A tyrosine sits on a helix of the target, a RelE/ParE family toxin from Nocardia (type II toxin-antitoxin system), in a site that also takes in charged helical residues and a short strand. The binder is a 126-residue nanobody. Every structure and outcome here comes from computation, and none from measurement.

Target: MRDTTAAKLVQFVGRPLDELRDFPAEAKDEAGHHIYLAQLGDTPPGSKAMPDIGRGVREIRIAENDGWFRVLYIAELKGRVWVLHCFQKKSNQIPKTAKDMGIKRYKLAVDEAKEL

Starting nanobody: QVQLVESGGGLVQAGGSLRLSCAVSGRTSSSYAMGWFRQAPGKEREFVATISWNRGYTLYADSVKGRFTISRDTAKNMVFLQMNSLKIEDTALYYCAVSDVVALNSENLLDEVDYWGQGTQVTVSS

Predicted structure:
Amino acid sequence: MRDTTAAKLVQFVGRPLDELRDFPAEAKDEAGHHIYLAQLGDTPPGSKAMPDIGRGVREIRIAENDGWFRVLYIAELKGRVWVLHCFQKKSNQIPKTAKDMGIKRYKLAVDEAKEL
Amino acid sequence: QVQLVESGGGLVQAGGSLRLSCAVSGRTSSSYAMGWFRQAPGKEREFVATISWNRGYTLYADSVKGRFTISRDTAKNMVFLQMNSLKIEDTALYYCAVSDVVALNSENLLDEVDYWGQGTQVTVSS
């Protein structure tokens, strides 16, 4: 277990905090739980590596409220967790628009990290 | 709309204990986290401890781990901070905080916290 002053800070790149707040309550709670695990340095259970989006990017996967919810994040960049995109999907394939948003915000996260 | 009222601060000798309380009113969502932050004079506000409301998961700053315990009473809408083995460097204004997301340990502290209490002073003397 990691101590919380040495534990990873979380950054939300662009609007994913607003996107997360819009999840239905159960999906939001589950997403928060998985982000919490990532902050402690753990790999959230059931998450999937997403190297097409960027180095260290993973997808948190949530099935709640008759929907599939996803959180794209960078597990480790400059000692932080970077949340890129929170979205709902209608199938088990990531939509192109969500993947493109992840890539765009991954590049923004890398640029912001240079200022750290 | 949301109000946070802290209590339990005061003057205590090093090695002593205090228990802080925070009463929460006006909340309408159950998917959130509560926490304690503190600010010593001339220093930046720093994270102390947080607890997720539904799941009860806790995070602690390294400087307080093993000495402080955060807890909540969901029936009374209260969060508590039990502070044991107090040190002079624990002297600070302690703030109760609420976030609509469960991730409170962020570099952009003010952007992550949705509601702050007014603070309760804890002073540790030798």

Numbering runs sequentially along each chain, with no antibody scheme. At the start, the nanobody's CDR2 lies against that tyrosine, Y36, and the nearby H33, D29 and E30. CDR3 reaches from the target's V10 to F12 strand across to its L17, L20 and R21. All changes are in the nanobody, and each step is compared with the reference, the best design so far.

Step 1 combines Y57A in CDR2 with N108F in CDR3, and predicted affinity falls. The Y57 ring rests against the target's H33 and Y36, a reach alanine lacks, while N108 only grazes the target's Q11. The variant cannot be placed reliably, so its contacts are unknown.

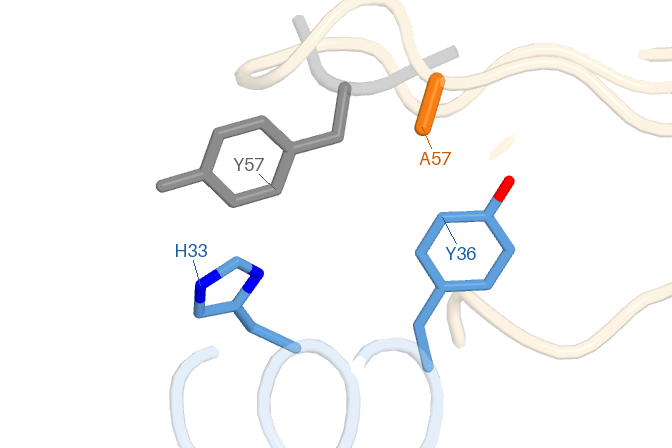
Y57A beside the target's H33 and Y36, with the old side chain gray, the new one orange and target residues blue. These views use one predicted model apiece and draw its polar contacts as dashes; a bond that most other predictions lack is treated as absent in the text.

In step 2, N54K with A103N is predicted to be damaging. N54 in CDR2 hydrogen bonds to the target's D29, and A103 in CDR3 brushes its V10 and Q39. Lysine might seem a natural partner for aspartate, but no dependable pose emerges to show such a pairing.

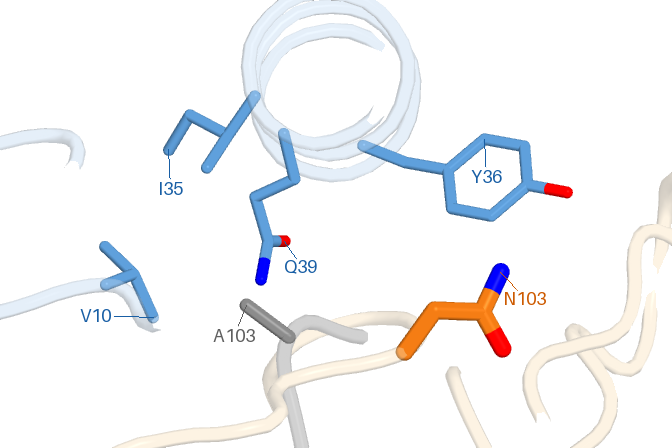
A103N with the target's V10, I35, Y36 and Q39.

Step 3 tries S29Q and E107F, and predicted affinity is lower. S29 in CDR1 hardly meets the target's K28, whereas E107 in CDR3 forms a salt bridge with its R80. Phenylalanine cannot keep that bridge, but with the pose uncertain, the cause stays open.

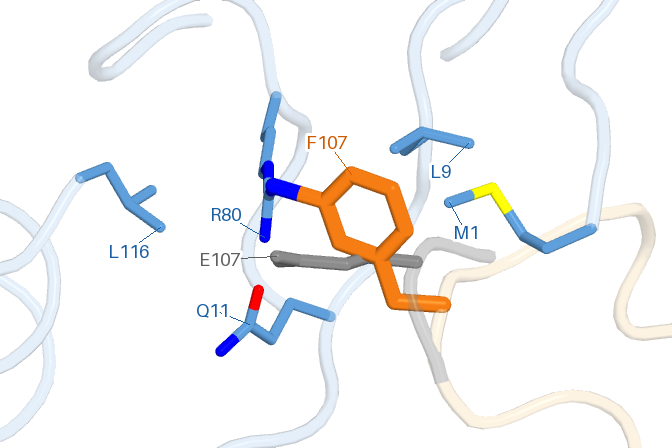
E107F near the target's L9, Q11 and R80.

With N54D and Y57F in step 4, predicted affinity decreases. The first puts a negative charge where N54 bonded to the target's acidic D29, and the second removes a hydroxyl near its H33 and Y36. Repulsion is plausible, though there is no trustworthy pose to check.

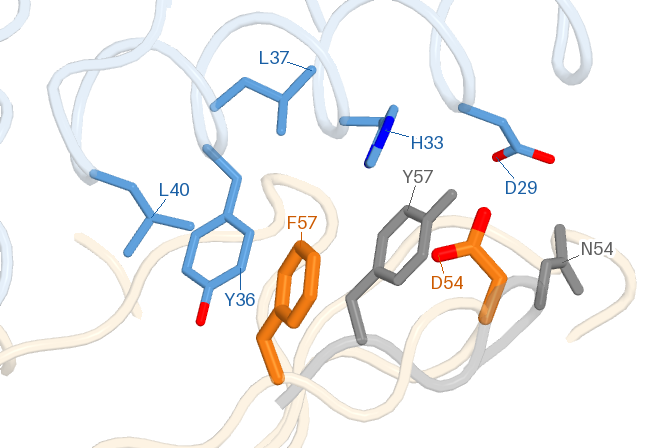
Y57F and N54D with the target's D29, H33 and Y36.

Step 5 pairs R55F with Y57F, and predicted affinity falls. R55 in CDR2 forms salt bridges with the target's D29 and E30 and leans on H33. An uncharged ring cannot complement those acids, which may be why the model finds no convincing placement.

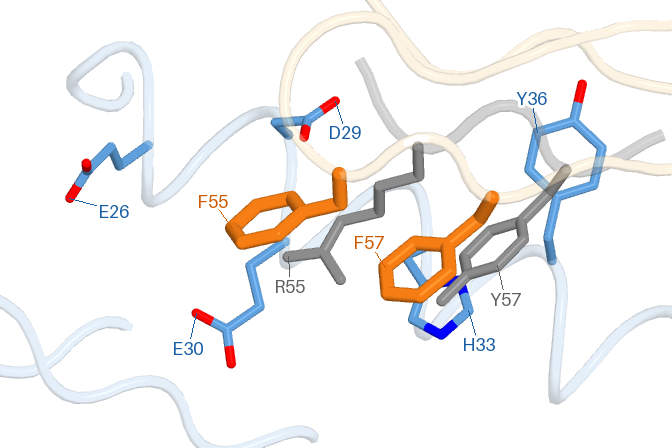
R55F and Y57F facing the target's D29, E30, H33 and Y36.

In step 6, R55N and V102Y give lower predicted affinity. Position 55 loses its charge, and V102 in CDR3, which sits against the target's G32, becomes much bulkier. A glycine lets a partner come close to the helix, so a ring could crowd it, but the pose is unresolved.

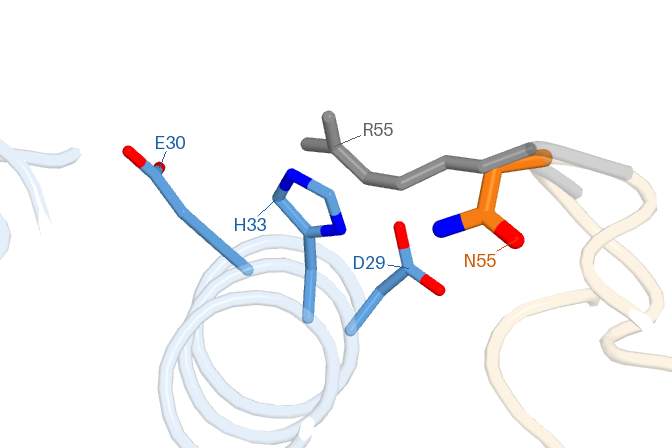
R55N with the target's D29, E30 and H33.

Step 7 brings A103N together with E107Y, and the pair is predicted to be damaging. It puts a polar group near the target's V10 and replaces the partner of its R80 with a ring. Without a reliable pose, neither change can be singled out.

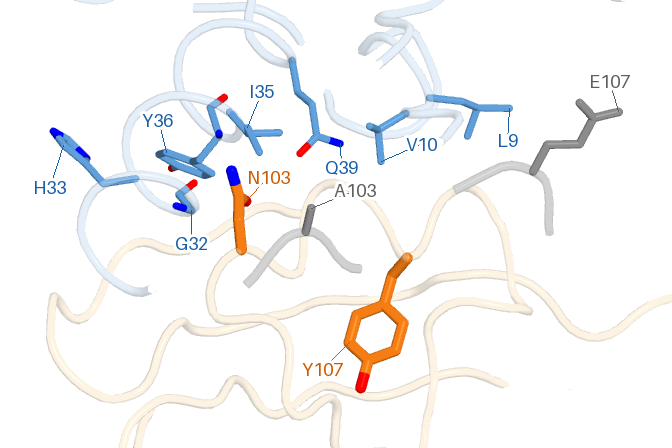
E107Y and A103N laid onto the earlier design's pose, with the target's L9, V10, Y36 and Q39.

Step 8 makes Y57S and E107V, and predicted affinity rises. S57 gives up the target's H33 but still touches Y36. V107 loses the salt bridge, yet nestles against the target's L9, Q11 and R80 and forms a backbone hydrogen bond with V10. Valine favors extended backbone, so it may suit this strand edge better than glutamate or the rings tried earlier. Elsewhere, the nanobody's Y32 gains contact with D29 as N54 loses some, and its D111 backbone bonds to R21. Both changes enter the reference.

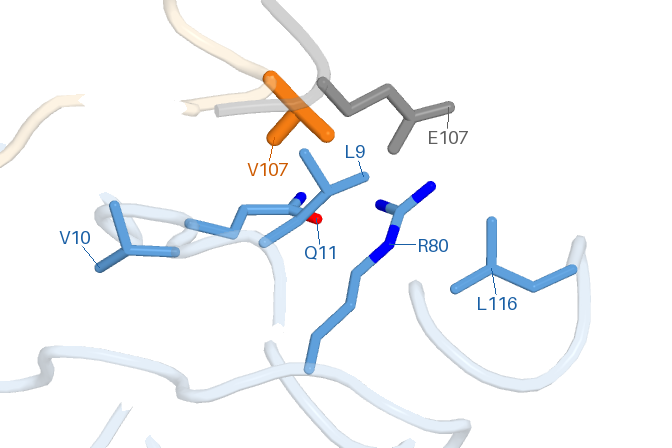
E107V among the target's L9, V10, Q11 and R80.

In step 9, L59G and N105S make predicted affinity fall sharply. L59 in CDR2 covers the target's Y36, and N105 in CDR3 pairs its backbone with the target's V10. Glycine removes the hydrophobic cover and may loosen the chain, though the variant has no credible pose to confirm this.

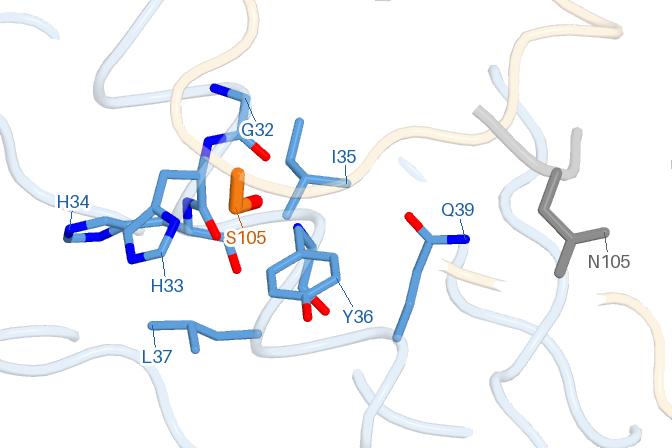
N105S laid onto the earlier design's pose, with the target's I35, Y36 and Q39.

Step 10 introduces Y32K and E112I, and predicted affinity is much higher. In CDR1, K32 drops the tyrosine's contacts with the target's A25 and K28 but stays against D29, where a positive charge should be welcome. In CDR3, I112 keeps the backbone bond to R21 and adds contact with the target's F12 and L17, a nonpolar patch that presumably suits isoleucine better than glutamate. The nanobody's L59 also reaches L40. The credit is shared, and both changes join the reference.

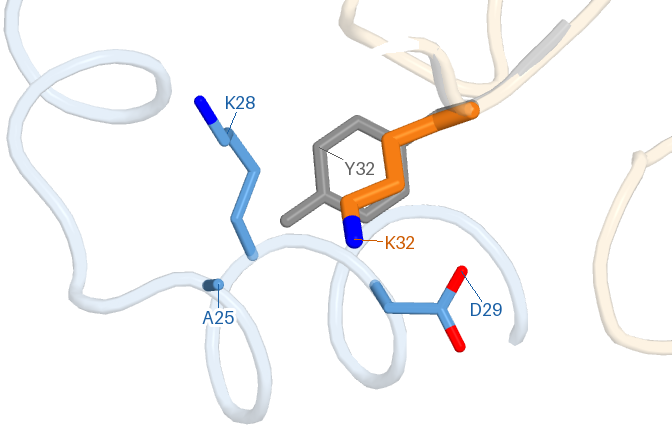
Y32K beside the target's A25, K28 and D29.

Step 11, S57L with D114N, is predicted to be tolerated, leaving things about level. L57 touches the target's H33 as well as Y36, while N114 in CDR3 loses the salt bridge to R21. The nanobody's K32 and D100 pick up contacts with K28, and R55 bonds to H33. Gains and losses may cancel, and the reference stays.

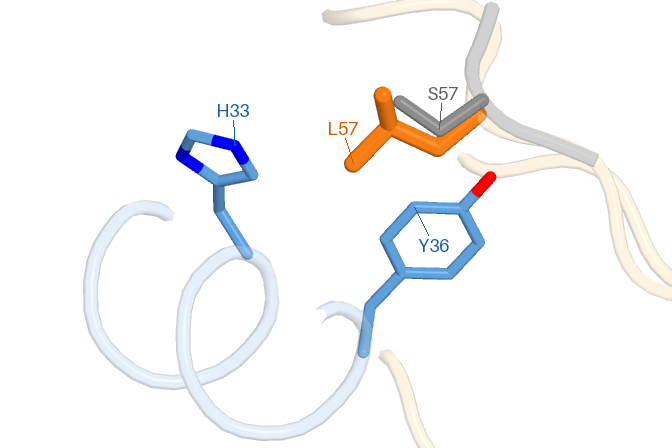
S57L next to the target's H33 and Y36.

With V101W and N105L in step 12, predicted affinity decreases steeply. V101 in CDR3 fits against the target's L17, L20 and R21, but tryptophan leaves them for G32, perhaps because it is too large. L105 keeps a backbone bond to the target's Q39 and loses the bonds to K8 and V10. The nanobody's A103 and N108 also lose contacts with F12, suggesting a disturbed loop.

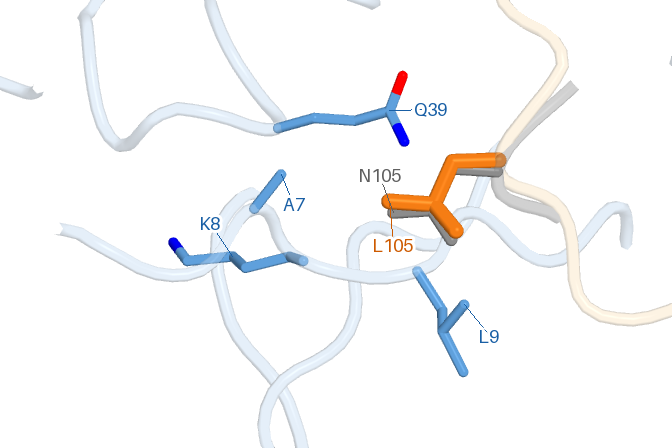
N105L with the target's A7, K8, L9 and Q39.

Step 13 combines R55N and I112Y, and predicted affinity is far lower. Asparagine cannot keep R55's salt bridge to the target's D29, and tyrosine brings more bulk to its F12 and L17. The placement is too uncertain to divide the blame.

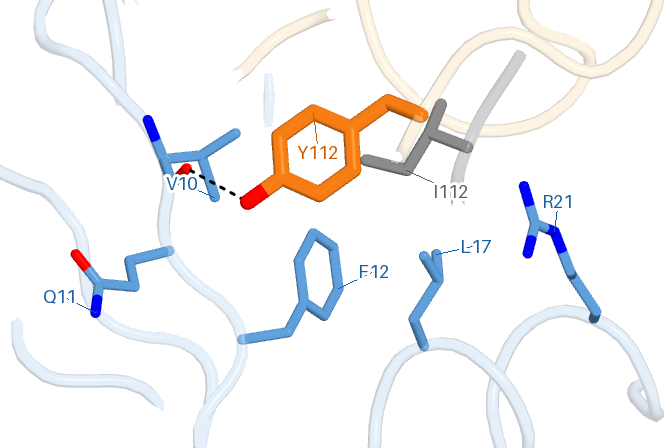
I112Y near the target's F12, L17 and R21.

In step 14, N105R with I112Y is predicted to be highly damaging. R105 keeps the backbone bonds to the target's V10 and Q39, bonds to A7 in place of K8, and touches L9. Y112 keeps isoleucine's partners. These contacts do not explain the drop, although elsewhere the nanobody's N108 lets go of F12 and its D100 loses a contact with R21.

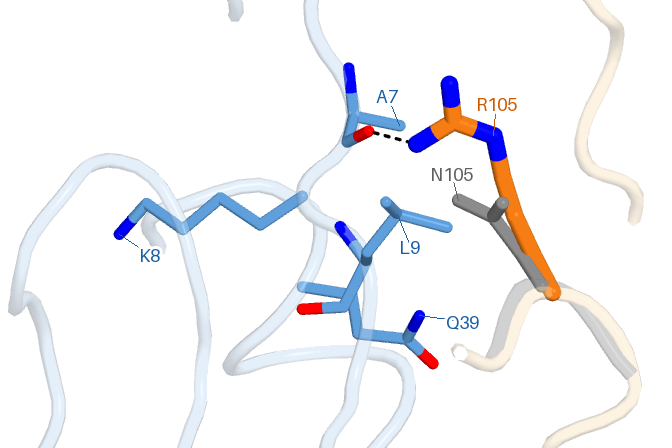
N105R with the target's A7, K8, L9 and Q39.

Step 15 tries N54G and N108V, and predicted affinity falls a long way. N54 only skims the target's D29 in the reference, but N108 lies against F12 and hydrogen bonds to its backbone, which a valine side chain cannot do. Neither replacement holds a lasting contact. R55 gains a salt bridge to E30, but the nanobody's D100, A103 and I112 lose contacts, so N108 may help seat CDR3.

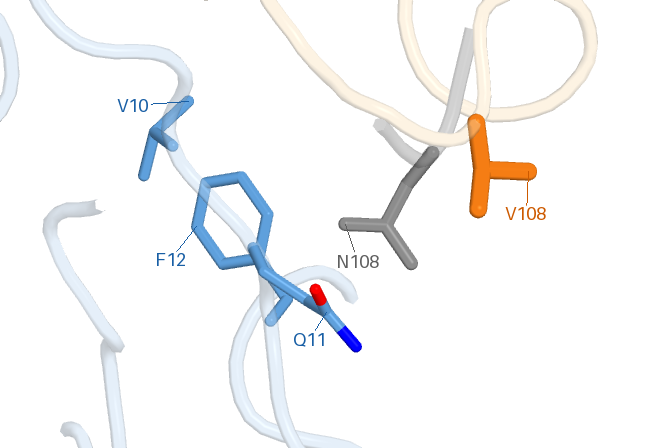
N108V beside the target's V10, Q11 and F12.

For N54M and R55H in step 16, predicted affinity is much lower. M54 finds no consistent partner. H55 still meets the target's H33 but loses the salt bridge and hydrogen bond to D29. Histidine is shorter and mostly neutral, so the result fits a need for arginine's reach and charge.

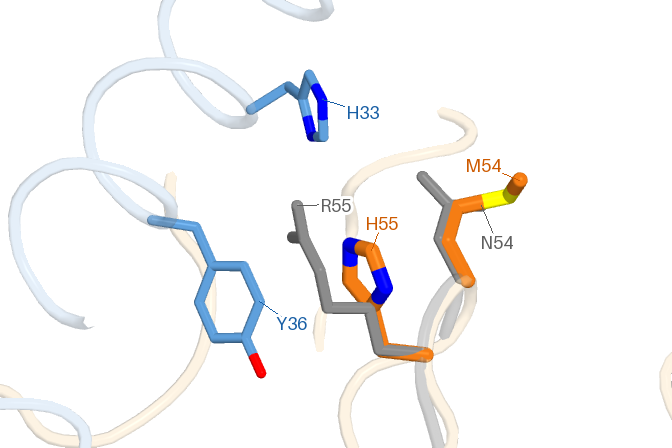
R55H and N54M with the target's H33 and Y36, the old binder laid onto the new pose.

Step 17 makes T28I and N105F, and predicted affinity increases. Position 28 in CDR1 has no stable target contact either way. F105 gives up the hydrogen bond to the target's K8, keeps the backbone bonds to V10 and Q39, and spreads over A7, K8 and L9. A flat ring may cover this loop better than serine, leucine or arginine, though each was tried with a different second change. Both changes are kept.

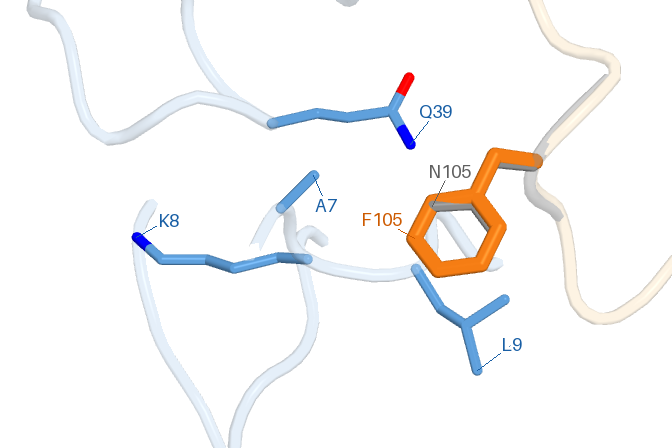
N105F against the target's A7, K8, L9 and Q39.

That design is the best overall, carrying T28I, Y32K, Y57S, N105F, E107V and E112I. Its modelled interface is confident, and its predicted affinity is far higher than at the start.

Final nanobody: QVQLVESGGGLVQAGGSLRLSCAVSGRISSSKAMGWFRQAPGKEREFVATISWNRGSTLYADSVKGRFTISRDTAKNMVFLQMNSLKIEDTALYYCAVSDVVALFSVNLLDIVDYWGQGTQVTVSS

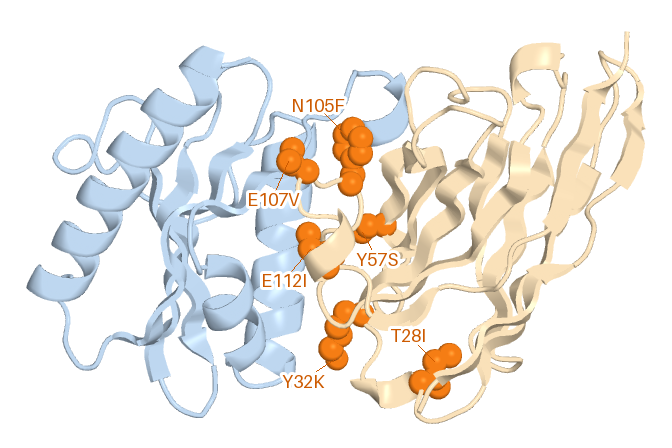
The whole final complex, with the target pale blue, the nanobody pale orange and side chains that differ from the start as orange spheres.

The predictions favor a CDR3 that bonds along the target's V10 to F12 backbone and covers the nonpolar surface around it. On the nanobody, that means phenylalanine at 105, valine at 107, asparagine at 108, isoleucine at 112, and compact valines at 101 and 102. They also favor complementary charges, with R55 and K32 toward the target's D29, and D100 and D114 toward its R21. Around the target's Y36, keep the nanobody's L59 and the backbone bond from T58, while 57 appears to accept serine or leucine.

Avoid replacing R55, stripping L59 or N108 of their contacts, or putting large rings at 101, 102, 107 or 112. Every such variant has lower predicted affinity, but since all changes came in pairs, each single-position preference is an inference.